The binder covers a patch at the C-terminal end of a GLPGLI family protein from Flavobacterium. There, a serine-rich strand offers its backbone for pairing, beside cysteines, an aspartate and a loop methionine. All structures and changes in binding described here come from computation on predicted interfaces, not from measurement.

Target sequence: MKFTLTCIAFLFSILCFSQSTENIPDNKEIVTFLEHLDVSGKKIEKIDQKIIRWTEYDIYGEQNLEIELSSFVSGILRNKSLQNYFKPEDLKFVEKQYLNQKDSVWQKTAFKKFSLTGPAEQKKISEHSKKGLKIGSNYSYSFSIPLFSLDKKYALVIQQFYCGLMCSDQCYYVYERNNNSDNWKVISSWNCSSS

Starting minibinder, 91 residues: MKVIDFGNLRVRIFEKDGEIRIFITNLAEEPQPPLSPEQLERLLEDIRPVLLEDFGLSPEEVEMILEKIRRFFREHGIPPPGDTFRFYFPR

Predicted complex (target, then binder):
Amino acid sequence: MKFTLTCIAFLFSILCFSQSTENIPDNKEIVTFLEHLDVSGKKIEKIDQKIIRWTEYDIYGEQNLEIELSSFVSGILRNKSLQNYFKPEDLKFVEKQYLNQKDSVWQKTAFKKFSLTGPAEQKKISEHSKKGLKIGSNYSYSFSIPLFSLDKKYALVIQQFYCGLMCSDQCYYVYERNNNSDNWKVISSWNCSSS
Amino acid sequence: MKVIDFGNLRVRIFEKDGEIRIFITNLAEEPQPPLSPEQLERLLEDIRPVLLEDFGLSPEEVEMILEKIRRFFREHGIPPPGDTFRFYFPR
């Protein structure tokens, strides 16, 4: 009885650990997230094929060049506005997702709602801007992969809007999932830049 | 590099890699309300002479930069505590 119970507990531990490592969001879950964003600006129609990469420098800027690499997660911890949404138990999971960044481009058929832009369309957007014309449809968004909280209630994402030279805005965003739908709304932003 | 302090905001203006860079850091430790329209205009008036006189930009370039900063603050408020808005303008 005691020996059998011990073996069962050991087997359950192995199974739980294995399933925990398989819970990282897959490409379908990531695409679903992006297709349900409520952005505050112009609606998403075109997404640049290049995936924005999370790096530790993007979080710490110039003043944190000396920080050791347990470092992406500790940067999040230093941001007090994020601590309301990402608790200590979320941080290992966020780091796992960050370390799982493998692709540099979205798959060609990833999105049902959006078209992917490549270098040619990005060049057209830039050329349109140089002519001083109104933006119209000559804009695109770019995204990182989202980094989810354990309960999938919150997601971190880098989001860029581009409409040509001197027409580029980027922030790091926290999105919150609406419990009654799969839509996601911005609740916080940081590390914003404009060019 | 030129530094302007405006309440809890520290503005750093410098040239690097062929760009004029304007970084605006919130030095406060606690959340602050967004700048009022009057406060935002005073911030922009503090920045204007630095861009004209110390960086030699044309009045047209300066007004473009200030308008972009104005719109960015209207859209995003102020940086969260300890955070920085970063503006990049090719020279």

Binder strand 4 pairs with target Cys192 and Ser194 through the backbones of Arg86 and Tyr88, while binder helix 2 lies against target Met166, Asp169 and the terminal strand. Each mutant is made from, and compared with, the best design so far, called the parent. Residues are the binder's unless assigned to the target.

## Mutant 1

When introduced into this binder, K16L/D83S is predicted to impair binding severely. Lys16 in strand 2 has no lasting contact, but Asp83 in strand 4 rests against target Trp190 and hydrogen-bonds to the backbone of target Asn191. Serine may be too short to substitute, though no reliable complex emerges to show this.

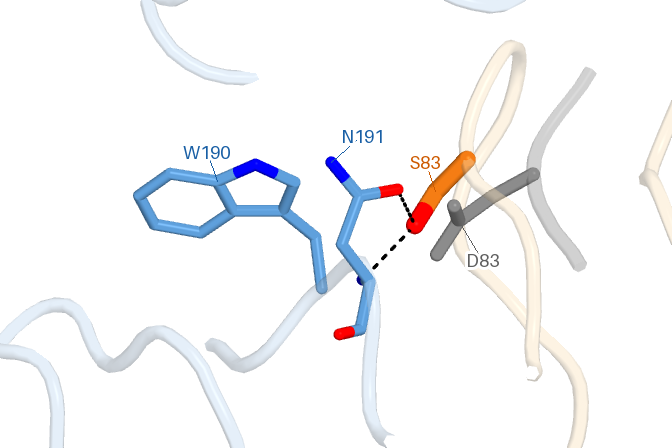
D83S near target Trp190 and Asn191, with the old side chain gray, the new one orange and target residues blue. The close-ups each come from a single predicted structure, whose polar contacts are dashed; a bond that most other predictions lack is treated as absent in the text.

## Mutant 2

Relative to the parent, H76F/D83L seems to strongly disfavor complex formation in the model, leaving no dependable binding arrangement. His76 in helix 2 only grazes the target beforehand. Leucine cannot reproduce the side-chain hydrogen bonding of Asp83, a plausible but unisolated cause.

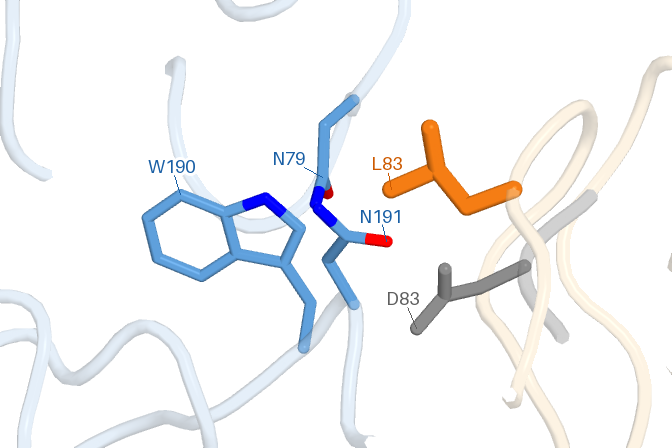
D83L beside target Asn79, Trp190 and Asn191.

## Mutant 3

If F72L/E75G is made, binding is predicted to be better. In helix 2, Phe72 spans target Asp169 and Cys192 through Ser194, whereas the smaller leucine keeps only target Cys192. Gly75 removes a negative charge near target Asp169. The binder shifts, bringing His76 against target Cys171 and Arg12 to target Glu68 and Phe72. Better fit, less repulsion or both may contribute. This mutant becomes the parent.

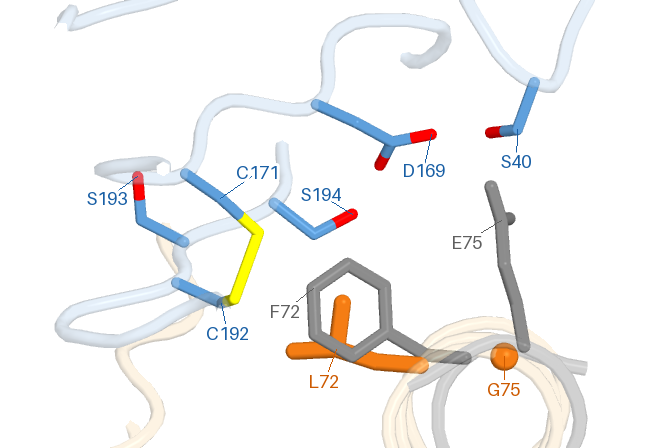
F72L/E75G with target Asp169, Cys171 and Cys192 through Ser194.

## Mutant 4

Introducing E53R/K68P gives a computed improvement in binding. Position 53 in helix 1 stays out of contact. In helix 2, Pro68 still touches target Met166 but gives up the lysine's hydrogen bonds to the target backbone. As the binder resettles, Arg71 meets target Cys167 and hydrogen-bonds to target Met166 and Ser194, which may outweigh lost Arg12 and Pro90 contacts. Both changes are carried forward.

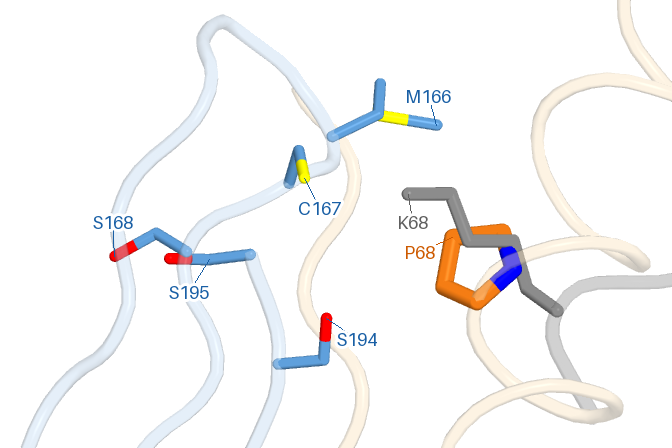
K68P with target Met166, Cys167, Ser194 and Ser195.

## Mutant 5

In this binder, F23M/L72T is expected to impair binding greatly. Neither residue at position 23, in strand 3, steadily engages the target. Leu72 now fits against target Asp169, Cys192 and Ser193, a surface that the shorter threonine only skims. Arg71 also loses the parent's salt bridge to target Asp169, suggesting that leucine helps seat the helix.

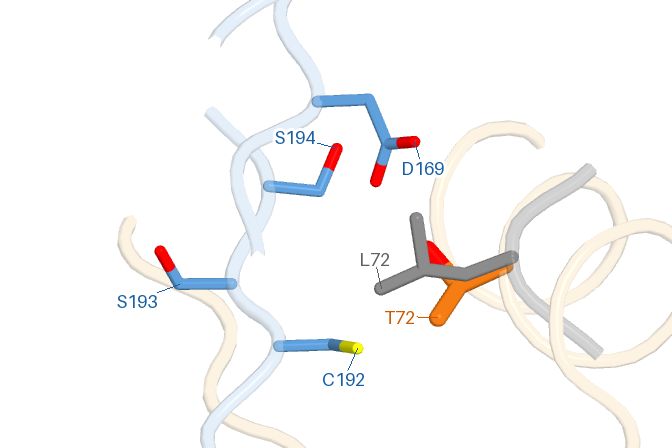
L72T facing target Asp169 and Cys192 through Ser194.

## Mutant 6

Compared with the parent, L72F/F89V seems to disfavor the modelled complex. Phe72 adds contact with target Ser194, and Val89 in strand 4 still reaches target Met166. However, the binder moves, Met64 leaves target Met166 and the Arg71 salt bridge breaks. The larger ring may gain contact at its neighbors' expense.

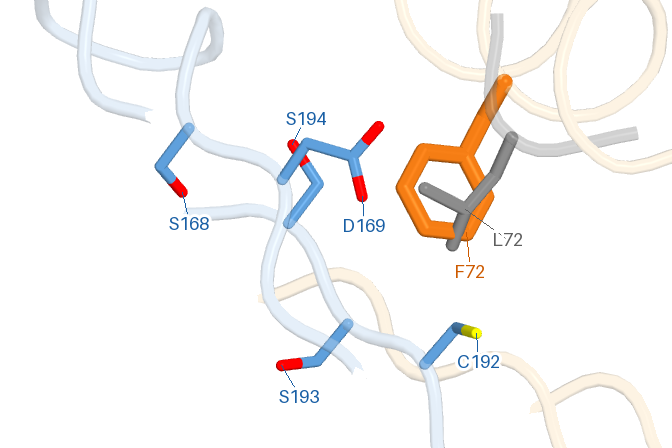
L72F beside target Asp169 and Cys192 through Ser194.

## Mutant 7

With F23L/L72T, predicted binding is much poorer. Leu23 makes no stable contact, Thr72 again only brushes the target, and Pro68 and Arg71 release target Met166. The recurrence implicates lost leucine packing, although both threonine mutants also replace Phe23.

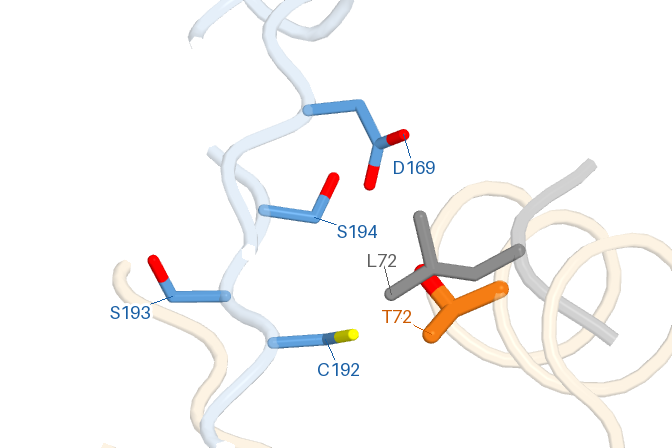
L72T with target Asp169, Cys192, Ser193 and Ser194.

## Mutant 8

Introducing R71E/G82N brings a steep decline in computed binding. Position 82 in strand 4 remains off the interface. Glu71 loses all the arginine's packing and hydrogen bonds, along with the salt bridge to target Asp169, which would probably repel the new carboxylate.

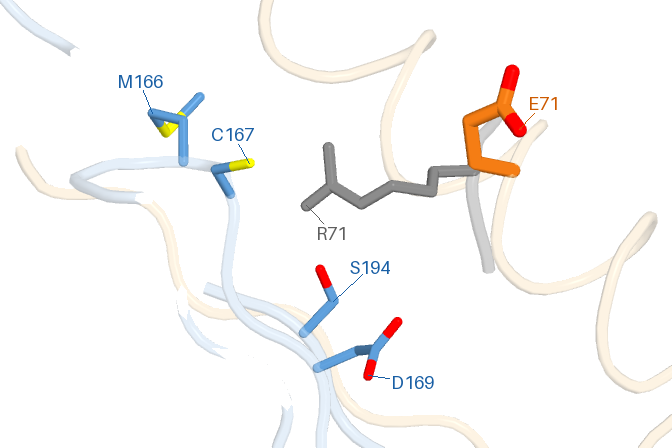
R71E with target Met166, Cys167, Asp169 and Ser194.

## Mutant 9

M64T/F89N has essentially no predicted effect on binding. Although the binder shifts, both smaller, polar replacements still lie against target Met166. Large hydrophobic side chains thus appear dispensable at these positions. The parent is retained.

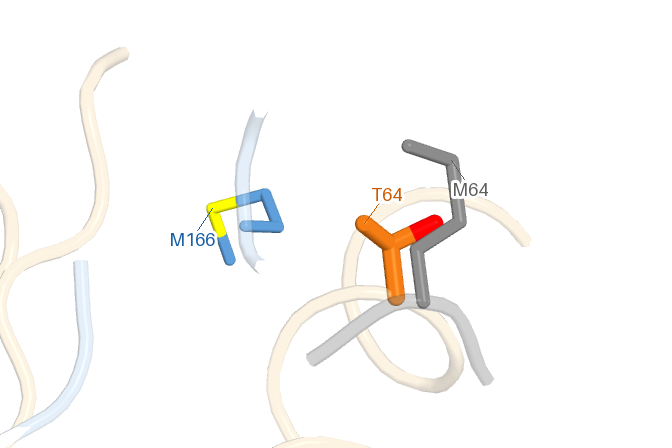
M64T next to target Met166.

## Mutant 10

Relative to the parent, L72N/H76S is modelled as strongly disfavoring complex formation. Asn72 trades leucine's packing for a hydrogen bond to target Ser194. His76 nestles against target Cys171, Tyr173 and Cys192 and hydrogen-bonds to target Ser189, all of which serine scarcely reaches. The new polar contact apparently cannot repay these losses.

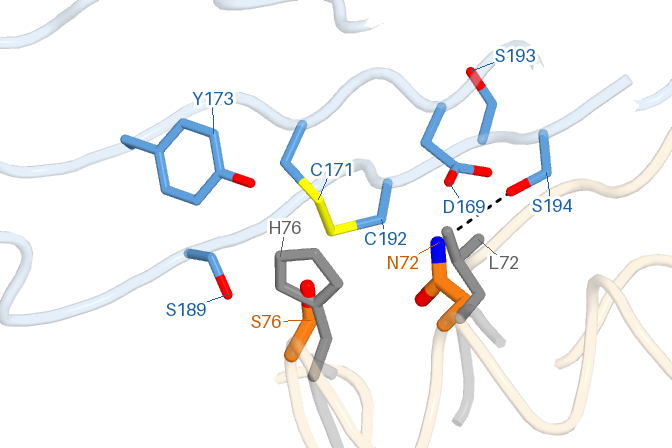
L72N/H76S with target Cys171, Tyr173, Ser189, Cys192 and Ser194.

## Mutant 11

If I65R/R86A is made, binding is expected to be better. Ile65 in helix 2 hardly reaches target Met166, whereas the longer arginine lies against it, presumably using its methylene groups. Pro90 also regains contact there. Ala86 loses a hydrogen bond to target Asn191 but preserves the strand pairing, which uses backbone atoms. The pair enters the parent.

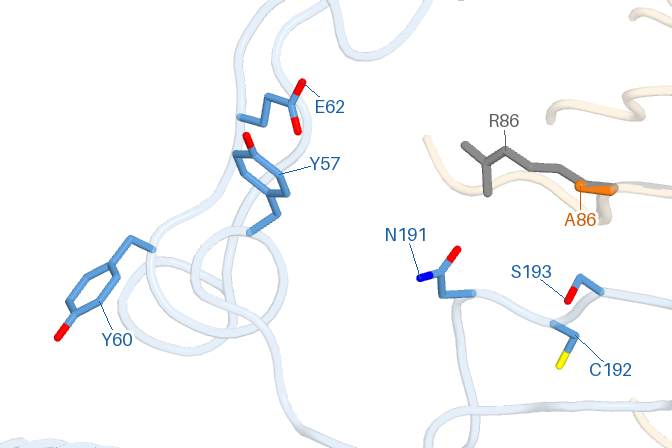
R86A with target Tyr57, Tyr60, Glu62 and Asn191 through Ser193.

## Mutant 12

Introducing P68Q/F89W yields a large drop in predicted binding. Both new residues touch target Met166, and Gln68 adds a hydrogen bond to target Ser194. Yet Met64 and Arg71 lose packing, suggesting that the bulkier pair crowds out established contacts.

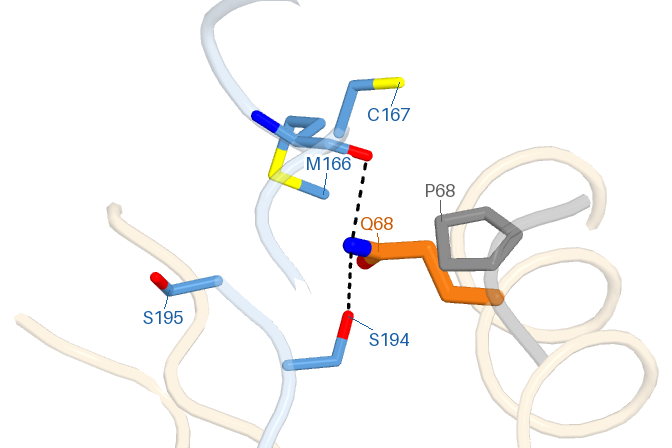
P68Q near target Met166, Cys167, Ser194 and Ser195.

## Mutant 13

When placed in this binder, R71K/F85E severely impairs computed binding, and no credible complex is found. Lysine keeps the charge of Arg71 but lacks its branched hydrogen-bonding group. Glu85 puts a charge in strand 4 where phenylalanine covers target Cys192. Either could be responsible.

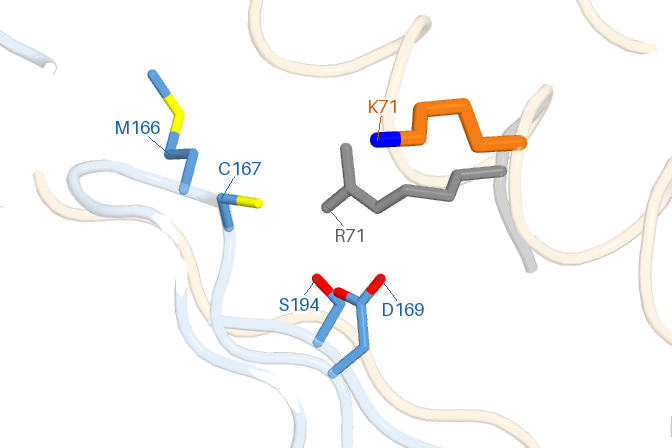
R71K, laid onto the parent's pose, with target Met166, Cys167, Asp169 and Ser194.

## Mutant 14

Against the parent, F23D/R65I seems to disfavor the predicted complex. Phe23 by now rests on target Leu69, a hydrophobic contact that aspartate loses. Ile65 again only grazes target Met166, from which Met64 and Pro90 withdraw. Weaker packing at either site could explain the decline.

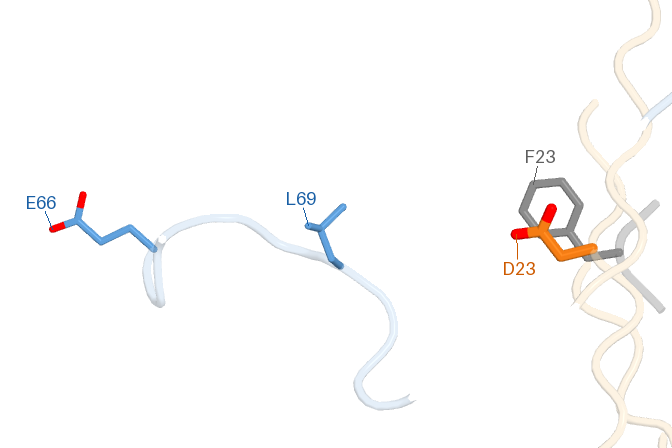
F23D near target Glu66 and Leu69.

## Mutant 15

If F23V/P90V is made, modelled binding is far poorer. Val23 loses target Leu69, Val90 in strand 4 loses target Met166, and the binder shifts. Valine is nonpolar too, so reach or shape probably matters beyond hydrophobicity.

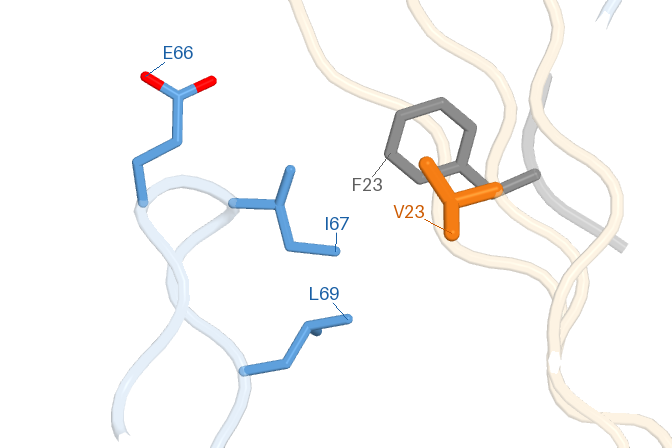
F23V with target Glu66, Ile67 and Leu69.

## Mutant 16

Introducing F14Q/R21H produces no appreciable shift in predicted binding. Gln14 in strand 2 gives up packing against target Glu68, and His21 in strand 3 forfeits a salt bridge to target Glu66. These contacts evidently add little. The parent stays.

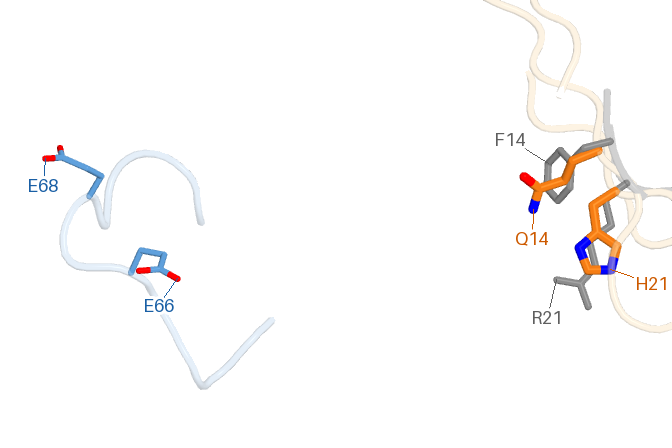
F14Q/R21H beside target Glu66 and Glu68.

## Mutant 17

In this binder, P68K/Y88F is predicted to impair binding sharply. Phe88 maintains the strand pairing and touches target Ser193. Lys68 forms a salt bridge to target Asp169 and hydrogen bonds to target Met166, Ser194 and Ser195, but Met64 and Arg71 lose contacts as the binder moves. Lysine may compete with Arg71 for the same partners.

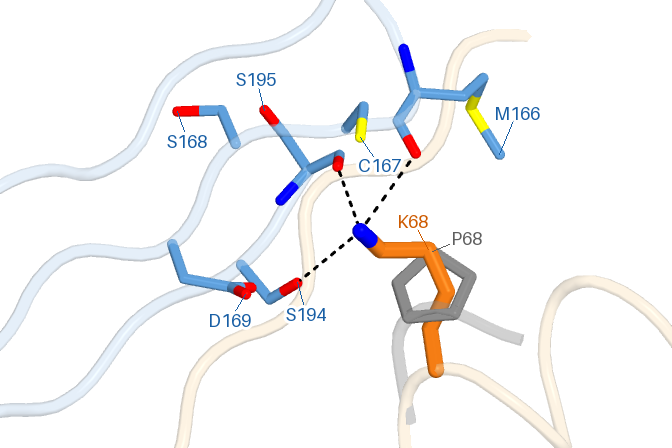
P68K with target Met166, Asp169, Ser194 and Ser195.

## Mutant 18

Relative to the parent, H76G/F89W seems to strongly disfavor the computed complex, with no trustworthy placement of the binder. Glycine removes the histidine's packing and hydrogen bond and may loosen the helix, while tryptophan may crowd target Met166.

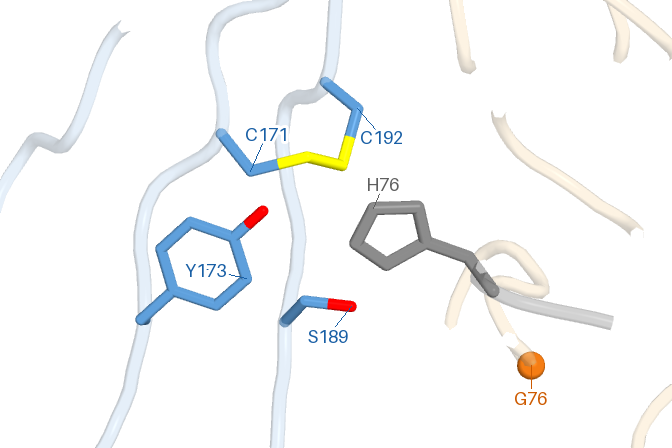
H76G with target Cys171, Tyr173, Ser189 and Cys192.

## What the target favors

The best design is mutant 11, which carries E53R/I65R/K68P/F72L/E75G/R86A. It has a confidently modelled interface and is predicted to bind far better than the start.

Final sequence: MKVIDFGNLRVRIFEKDGEIRIFITNLAEEPQPPLSPEQLERLLEDIRPVLLRDFGLSPEEVEMRLEPIRRLFRGHGIPPPGDTFAFYFPR

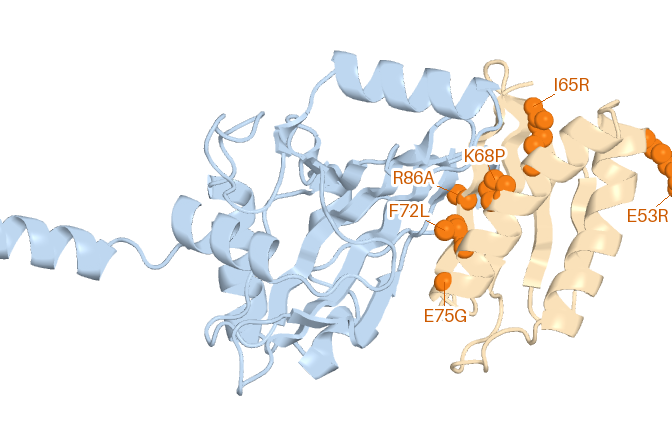
The final complex, with the target pale blue, the binder pale orange and side chains that differ from the start as orange spheres.

Because the changes come in pairs, preferences at single positions are inferences. The predictions favor backbone pairing with the target's terminal strand through positions 86 and 88, where alanine suffices at 86. Alongside, they favor hydrogen-bonding Asp83 and nonpolar Phe85. On helix 2 they favor arginine at 71 to engage target Asp169, a medium-sized hydrophobic leucine at 72, no negative charge at 75, and histidine at 76 to both pack and hydrogen-bond. Target Met166 is best surrounded by long Arg65 and compact Pro68 and Pro90, while Phe23 supplies a large nonpolar partner for target Leu69.

Positions 14, 21, 64 and 89 tolerate the polar replacements tried. The predictions argue against small polar residues at 72, acids at 71 or 85, truncation at 23 or 76, and tryptophan at 89. They also disfavor long polar side chains at 68, which gain hydrogen bonds while Arg71 loses contacts.